Engineer: The target is a DUF3253 domain-containing protein from Fulvivirga sedimenti, possibly just one domain of it. The site is mostly helical, with some strand and loop residues.

Target sequence: MIAADQIKSAILAMGKRKGLNSPFPLSDVAKELDPVNWEELMEPVNLVAEVLIMQGYIKKEGDFIALMVGKEKYP

The binder is an antibody Fv, numbered sequentially along each chain, and starts as: VH: EVKLVESGGGLGQPGGSLRLSCATSGFKFSDYVLNWARQPPGKALEWLGFIFNLLDDTTTEYSASVKGRFTISRDNSQGILYLQMNTLRAEDSATYYCARIRSLRFDYWGQGTSVTVSS VL: DVLMTQTPLSLPVSLGDQASISCRFSQSPEDDAFNDYREWYLQKSGQSPKLLIYKISNRASGVPDRFSGSGSGTDFTLKISRVEAEDLGVYYCFQRYEAQFTFGGGTKLEIK

Predicted starting complex, target first:
């Protein structure tokens, strides 16, 4: 069982590593968190991502995610 | 069948408090972002805030109009969403709705509960 | 802050008429990802709001095809090709930008 804060940190950390112009799929986050059972993490990863979108930290373009401009400066 | 039912509305006093409840059924309560919104008589809808929990982590956001005065909480075992309204003002008089988000959209709303804050 | 202007405030029609309702927000979104958050809701008398259109032009489940949405830039529009009695009520546009969730002021669709 993975906590929401761990998923949030993983999404935001991947966004920071990729930069604003390198969108990535949420499955990459799930695979990084658990390479063997990543498919079981897709539902909670998607839910946390929706919350981050609602908070204005990330944006979604099709199936791909990137940080919002200016959010790379927050923790 | 997805169902949300608000309760706890009534008459409040300026500077006082009220607590609203939203009983939910027909979905796994812990898997959704839950929201409060309000509609003053004869006026437009206004979003108030949301709550999301995963395990022990809680995320809340509030509109500027209520931040610091209202608190959203939930009881996952009972499937009940709460709105604690403190420091009530006359402009808080409205019908209050709970609403569920799915795929970033409000897909189900309760029928509302009325709050009147007397002067 | 994003301001939402919805017009008209009242739209009297005869059954079978075409109806058109518009929303404009004060600032163009810089990013097309915000198109996902432009929606239309219908609130019938004594009822809670119900989603009609999401992502500017997609009909929600169970919404008849006489409802259509369109939009570009800072504007988006709801059209009803042939108004029926069940369509009467107050229509709200909606947009989310970052953590700001904004409803338009409403358009009351009513019989002449």
């Amino acid at each position: 069982m993975i906590a929401a804060d761990q998923i949030k940190s993983a999404i935001l950390a991947m966004g920071k590593r990729k930069g604003l112009n390198s969108p990535f799929p949420l499955s990459d986050v799930a695979k990084e968190l658990d390479p063997v059972n990543w498919e079981e993490l897709m539902e909670p990863v998607n839910l946390v991502a929706e919350v981050l979108i609602m908070q204005g930290y990330i944006k979604k373009e099709g199936d791909f995610i990137a940080l919002m401009v200016g959010k790379e400066k927050y923790p | 069948e997805v169902k949300l039912v608000e309760s706890g509305g009534g008459l409040g006093q300026p500077g006082g408090s009220l607590r609203l409840s939203c009983a939910t059924s027909g979905f796994k309560f812990s898997d959704y972002v839950l929201n409060w919104a309000r509609q003053p008589p004869g006026k437009a809808l206004e979003w108030l805030g949301f709550i999301f929990n995963l395990l022990d982590d809680t995320t809340t956001e509030y509109s500027a109009s209520v931040k610091g005065r209202f608190t959203i909480s939930r009881d996952n075992s009972q499937g009940i969403l709460y709105l604690q309204m403190n420091t009530l003002r006359a402009e808080d008089s409205a019908t209050y709705y709970c609403a569920r988000i799915r795929s970033l959209r409000f897909d189900y709303w309760g029928q509302g509960t009325s709050v009147t804050v007397s002067s | 802050d994003v301001l939402m202007t919805q017009t008209p405030l009242s739209l009297p029609v005869s059954l079978g008429d075409q109806a058109s309702i518009s929303c404009r927000f004060s600032q163009s979104p810089e990013d097309d990802a915000f198109n996902d958050y432009r929606e239309w809701y219908l609130q019938k008398s004594g009822q809670s709001p119900k989603l009609l259109i999401y992502k500017i032009s997609n009909r929600a489940s169970g919404v008849p095809d006489r409802f259509s949405g369109s939009g570009s830039g800072t504007d988006f529009t709801l059209k009803i090709s042939r108004v029926e009695a069940e369509d009467l009520g107050v229509y709200y546009c909606f947009q989310r930008y970052e953590a700001q969730f904004t409803f338009g002021g409403g358009t009351k669709l009513e019989i002449k």

Analyst: Every structure and binding effect we discuss is computed, not measured. Each variant is compared with the parent, the best design so far.

Engineer: Heavy-chain N35 in CDR-H1 grazes target M54, while F50 in CDR-H2 rests against target V51 and M54. What do N35Q and F50W do together?

Analyst: They are predicted to destabilize the complex. No reliable pose emerges. Larger side chains may crowd target M54, but neither swap is tested alone.

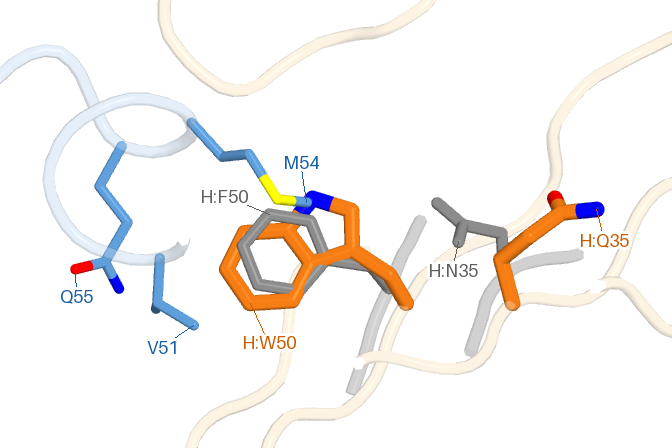
Heavy-chain N35Q and F50W near target V51, M54 and Q55, with old side chains gray, new ones orange and target residues blue. Here and below, any dashes link polar atoms that lie close in one sampled model; the text follows the consensus of the predictions, so the two can differ.

Engineer: Heavy-chain I101 in CDR-H3 touches target M54. Light-chain R96 in CDR-L3 touches target I53 and M54 and hydrogen-bonds to the I53 backbone. What about I101E with R96M?

Analyst: That is a far poorer predicted binder, with no dependable geometry. A carboxylate beside nonpolar methionine could be costly, though the two effects cannot be separated.

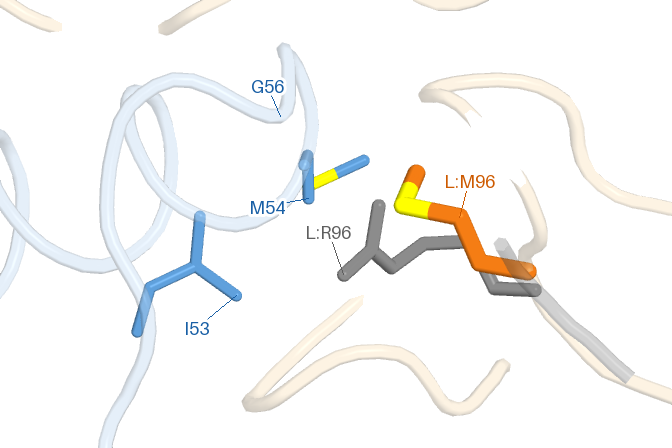
Light-chain R96M, overlaid on the parent's pose, near target I53, M54 and G56.

Engineer: And heavy-chain F50N, replacing the ring against target V51 and M54?

Analyst: It is predicted to destabilize the complex greatly. The new contacts are uncertain, but small, polar asparagine probably cannot cover that hydrophobic surface.

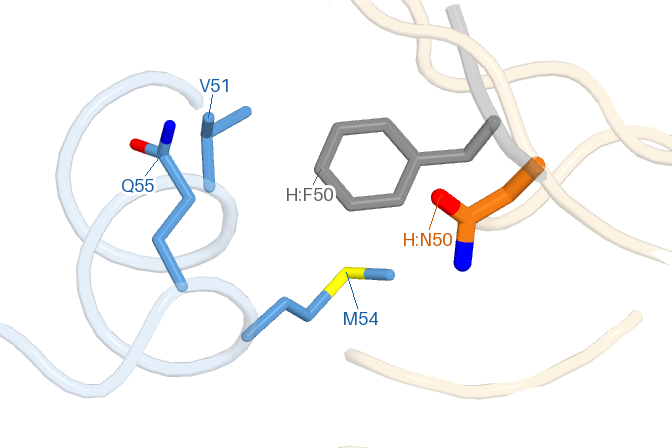
Heavy-chain F50N beside target V51, M54 and Q55.

Engineer: Heavy-chain L104 in CDR-H3 lies against target E50, I53 and M54. How does L104I fare?

Analyst: It is a poorer predicted binder and cannot be placed confidently. Isoleucine keeps the size and moves the branch point, but no contacts explain the loss.

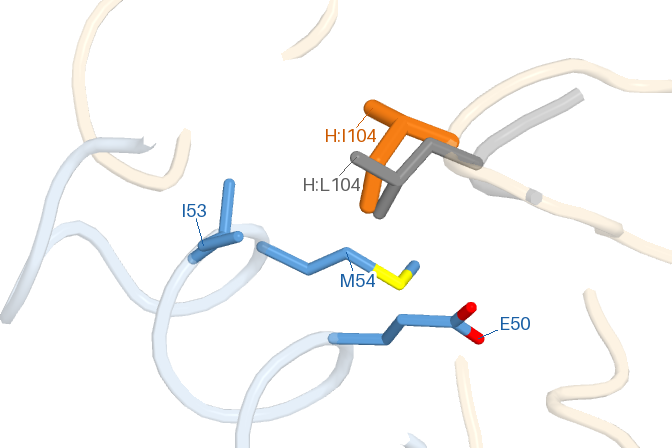
Heavy-chain L104I beside target E50, I53 and M54.

Engineer: What about light-chain R96E, reversing the charge against target I53 and M54?

Analyst: Predicted binding is much poorer, and the pose is unresolved. Glutamate cannot donate arginine's hydrogen bond and may be expensive to bury among nonpolar residues.

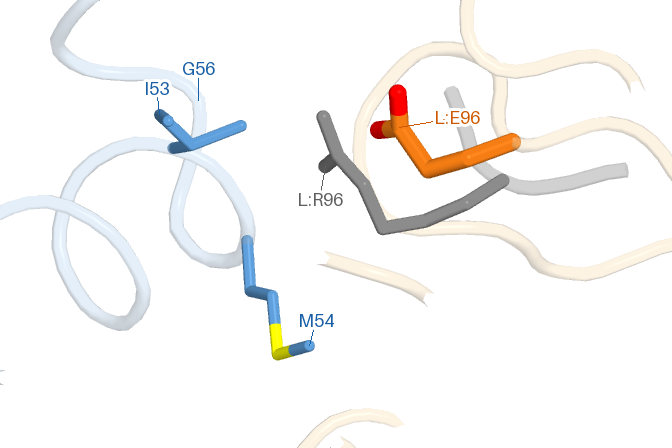
Light-chain R96E near target I53, M54 and G56.

Engineer: Heavy-chain T59 in CDR-H2 contacts target V51, and heavy-chain I101 contacts target M54. What follows from T59D plus I101D?

Analyst: The pair is predicted to destabilize the complex, leaving no trustworthy pose. Either aspartate might lose water without gaining a polar partner.

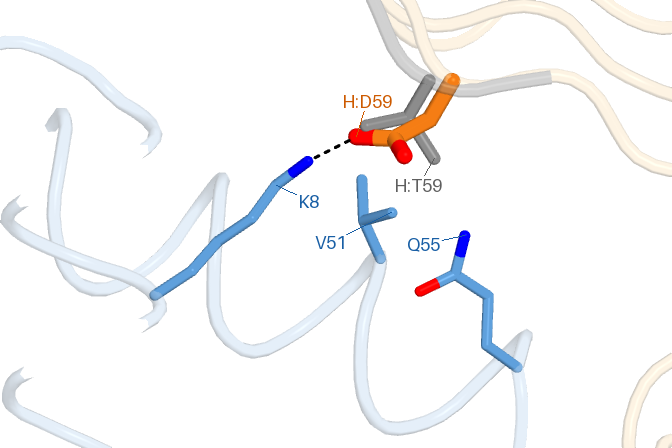
Heavy-chain T59D near target K8, V51 and Q55.

Engineer: Heavy-chain S103 in CDR-H3 only brushes target E50. Suppose S103K accompanies L104I, at the leucine touching target E50, I53 and M54?

Analyst: Predicted binding is about level, so the parent stays. Isoleucine keeps those contacts, lysine hardly reaches E50, and heavy-chain L55 loses target A3. Since L104I alone does worse, lysine seems to compensate, perhaps through attraction to the glutamate.

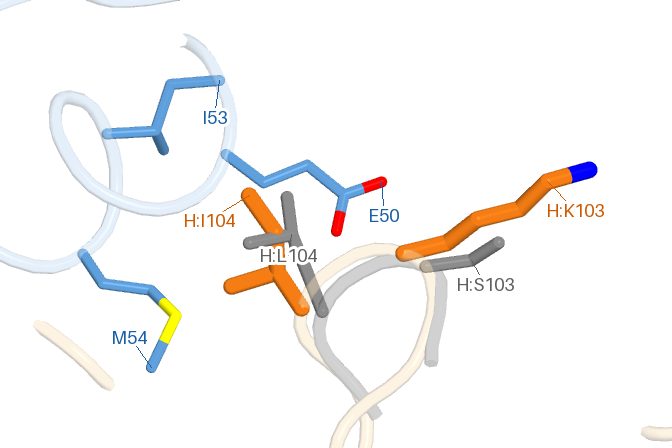
Heavy-chain S103K and L104I near target E50, I53 and M54.

Engineer: Heavy-chain V33 in CDR-H1 meets target M54, and heavy-chain L54 in CDR-H2 meets target A4. What about V33Y with L54Y?

Analyst: This variant is a much poorer predicted binder, without a settled pose. One or both tyrosines may be too bulky.

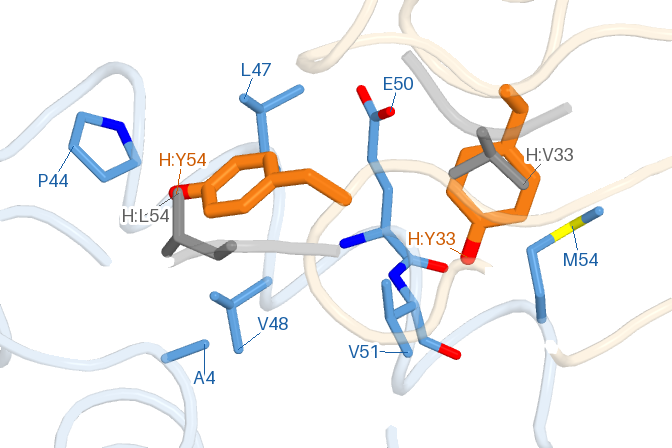
Heavy-chain V33Y and L54Y with target residues including A4, L47, V51 and M54.

Engineer: And heavy-chain N35K, where asparagine just reaches target M54?

Analyst: The prediction is strong destabilization. Its contacts are unclear, but a long, charged side chain plausibly fits badly beside the methionine.

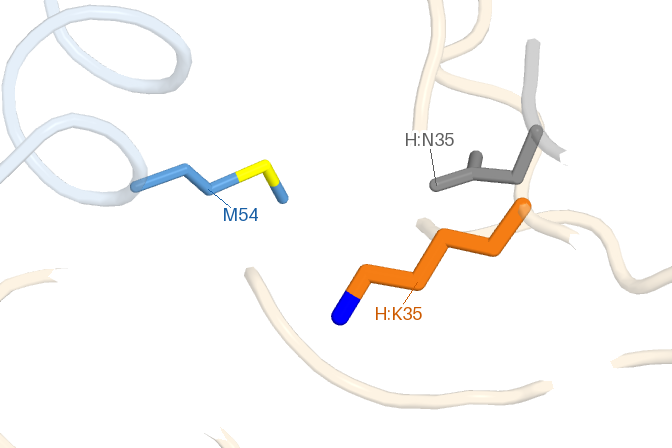
Heavy-chain N35K near target M54.

Engineer: Light-chain F101 in CDR-L3 also leans on target M54. What does F101N do?

Analyst: Predicted binding is essentially unchanged, and the swap is not kept. Asparagine makes no lasting target contact, light-chain R96 loses target I53, and heavy-chain L55 loses target A3. This ring appears dispensable.

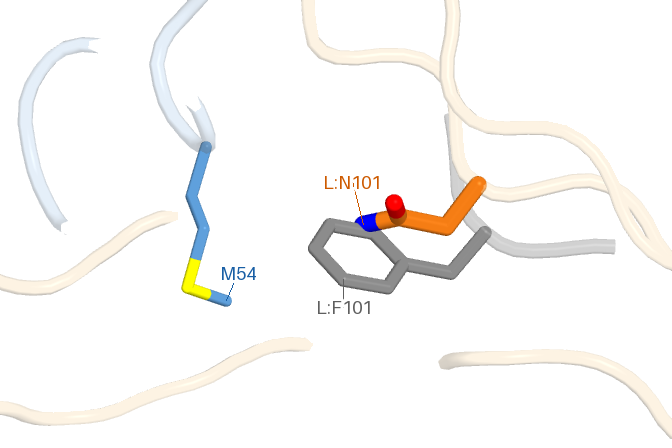
Light-chain F101N near target M54.

Engineer: Light-chain F34 in CDR-L1 sits against target M68. How about F34H?

Analyst: It is a comparable predicted binder, so the parent remains. Histidine only skims M68, and heavy-chain L55 again loses target A3, suggesting that both contacts contribute little.

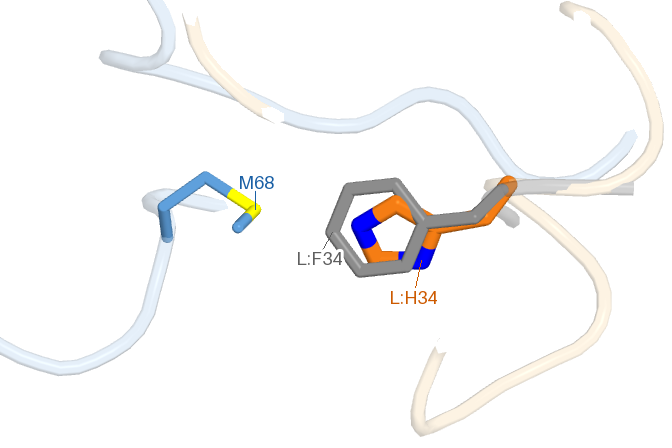
Light-chain F34H beside target M68.

Engineer: What about heavy-chain S103N, at the serine brushing target E50?

Analyst: Predicted stability stays about the same, and the swap is left behind. Heavy-chain N103 and L104 gain backbone hydrogen bonds to target E50, and heavy-chain L54 reaches target P44. However, heavy-chain L104 loses target M54 and heavy-chain L55 loses target A3, so the changes may cancel.

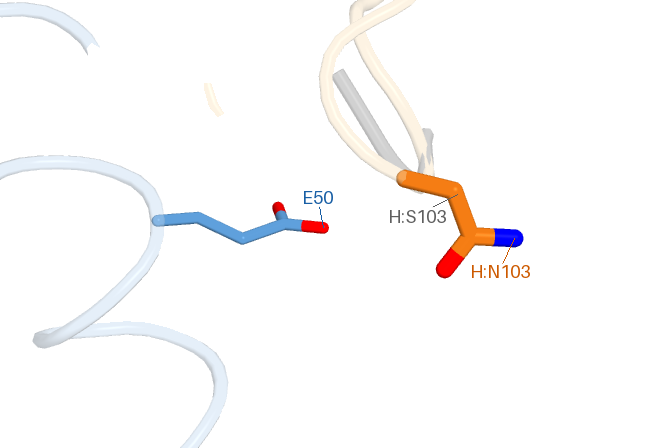
Heavy-chain S103N beside target E50.

Engineer: Heavy-chain F52 in CDR-H2 covers target L47 and V51. What happens with F52L?

Analyst: It is predicted to destabilize the complex severely, and no convincing pose results. Leucine is still hydrophobic, so the ring's breadth or shape probably matters.

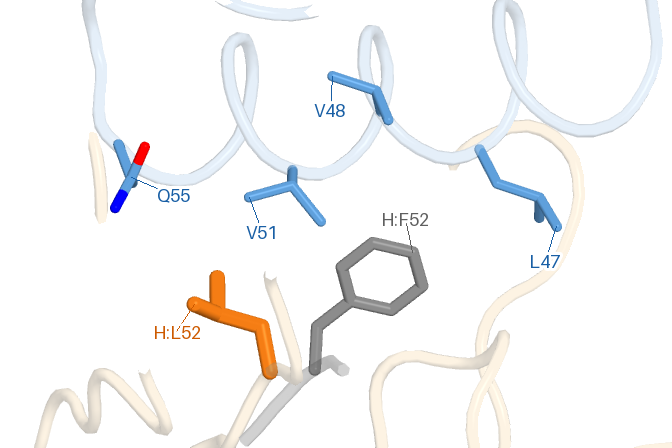
Heavy-chain F52L near target L47, V48 and V51.

Engineer: Heavy-chain D57 in CDR-H2 touches target A4 and D5 and hydrogen-bonds to the D5 backbone. And D57S?

Analyst: It is a better predicted binder and becomes the parent. Serine touches A4 and hydrogen-bonds to D5, probably easing repulsion between the two aspartates. Elsewhere, heavy-chain L54 gains target P44, while light-chain D31 gains target M68 and a hydrogen bond to the target V69 backbone.

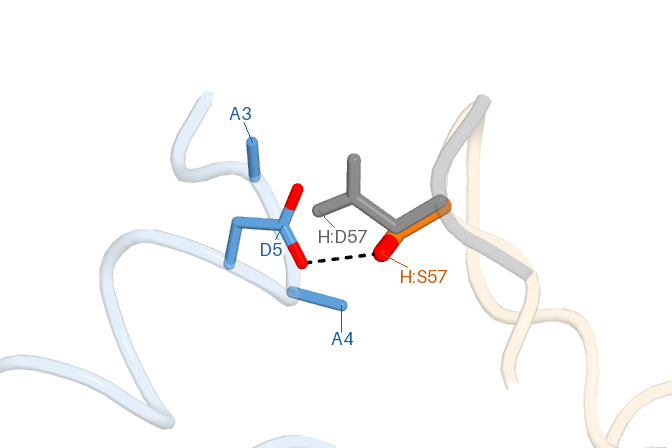
Heavy-chain D57S near target A3, A4 and D5.

Engineer: In this parent, light-chain R96 and F101 both touch target M54, and the arginine hydrogen-bonds to the target I53 backbone. What about R96I with F101L?

Analyst: Together they are predicted to stabilize the complex greatly, and both carry forward. Each new side chain contacts M54. The arginine's hydrogen bond disappears, heavy-chain F52 gains target V48, and heavy-chain I101 loses target M54. Compact, uncharged groups may suit the methionine better, but neither swap can be credited alone.

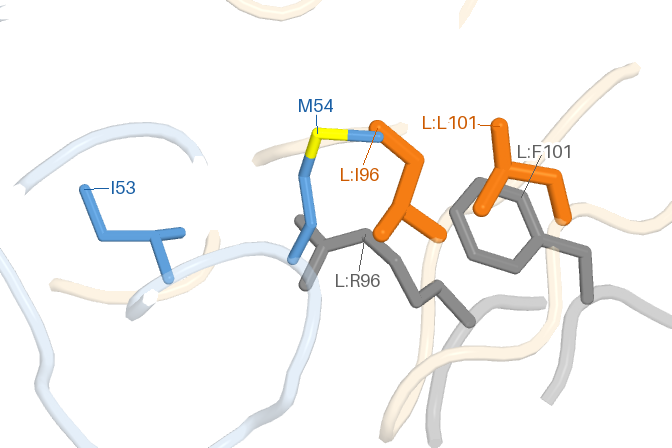
Light-chain R96I and F101L beside target I53 and M54.

Engineer: Heavy-chain L104 still meets target E50, I53 and M54. How does L104T compare?

Analyst: It is roughly neutral for predicted binding and is not adopted. Threonine trades that packing for a backbone hydrogen bond to E50. Heavy-chain I101 regains target M54, which may help compensate, while heavy-chain F52 loses target V48.

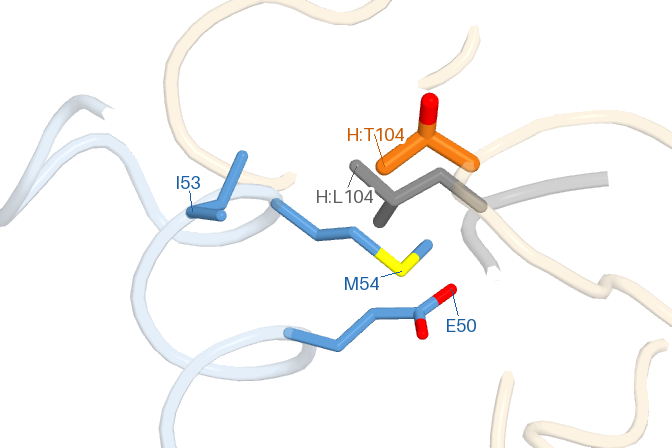
Heavy-chain L104T beside target E50, I53 and M54.

Engineer: The parent's heavy-chain F52 spans target L47, V48 and V51. What does F52W give?

Analyst: A poorer predicted binder. Tryptophan keeps those contacts and heavy-chain I101 regains target M54, but packing is lost between heavy-chain S57 and target A4, and between light-chain D31 and target K59. The larger ring may shift the antibody.

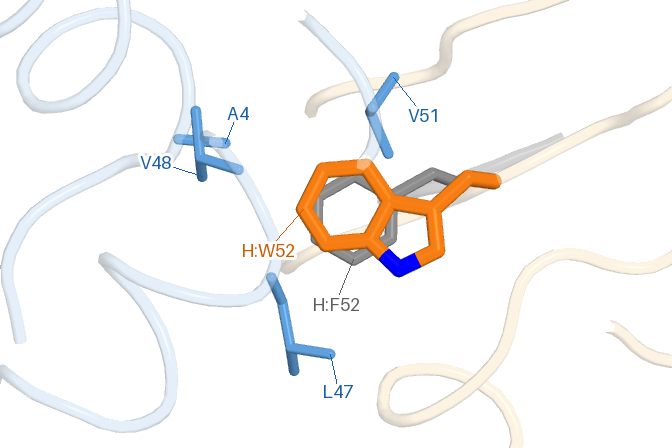
Heavy-chain F52W near target A4, L47, V48 and V51.

Engineer: What about heavy-chain F52L on that same patch, with heavy-chain I101T, where isoleucine now only grazes target M54?

Analyst: The pair is predicted to destabilize the complex sharply. Leucine keeps target L47 and V51 but misses V48, and threonine has no steady contact. Heavy-chain S57 loses target A4 and D5, and light-chain L101 loses target M54. This fits the earlier F52L result, though I101T may contribute.

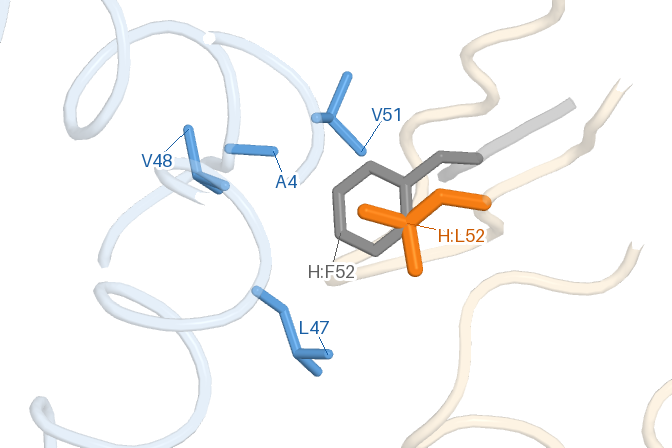
Heavy-chain F52L near target A4, L47, V48 and V51.

Engineer: Which design is best overall?

Analyst: The one carrying heavy-chain D57S with light-chain R96I and F101L. It is a far better predicted binder than the start, with moderate confidence in its modelled interface.

Its sequence is: VH: EVKLVESGGGLGQPGGSLRLSCATSGFKFSDYVLNWARQPPGKALEWLGFIFNLLDSTTTEYSASVKGRFTISRDNSQGILYLQMNTLRAEDSATYYCARIRSLRFDYWGQGTSVTVSS VL: DVLMTQTPLSLPVSLGDQASISCRFSQSPEDDAFNDYREWYLQKSGQSPKLLIYKISNRASGVPDRFSGSGSGTDFTLKISRVEAEDLGVYYCFQIYEAQLTFGGGTKLEIK

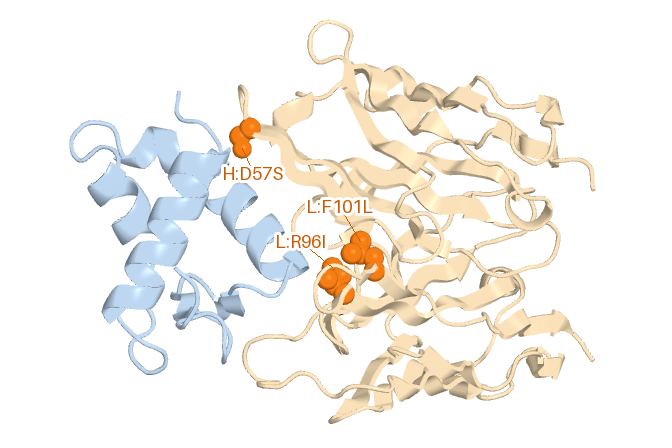
The whole final complex, with the target pale blue, the binder pale orange and side chains that differ from the start as orange spheres.

Engineer: So what does this target want from a binder?

Analyst: The predictions favor a fitted, nonpolar surround for target M54, supplied by heavy-chain V33, F50 and L104 and light-chain I96 and L101. Heavy-chain 104 and light-chain 101 each tolerate a small polar replacement, without gain. Over target L47, V48 and V51, heavy-chain 52 does better as phenylalanine than as leucine or tryptophan.

At the edge, they favor a small, neutral hydrogen-bonding residue at heavy-chain 57, facing target D5. The model also keeps a hydrogen bond from heavy-chain E61 to target Q55 and a salt bridge from light-chain D31 to target K59, though no swap tests either.

They argue against introducing charges around target M54, replacing heavy-chain F50 with a small polar residue and, judging from paired swaps, adding bulk at heavy-chain 33, 35, 50 or 54.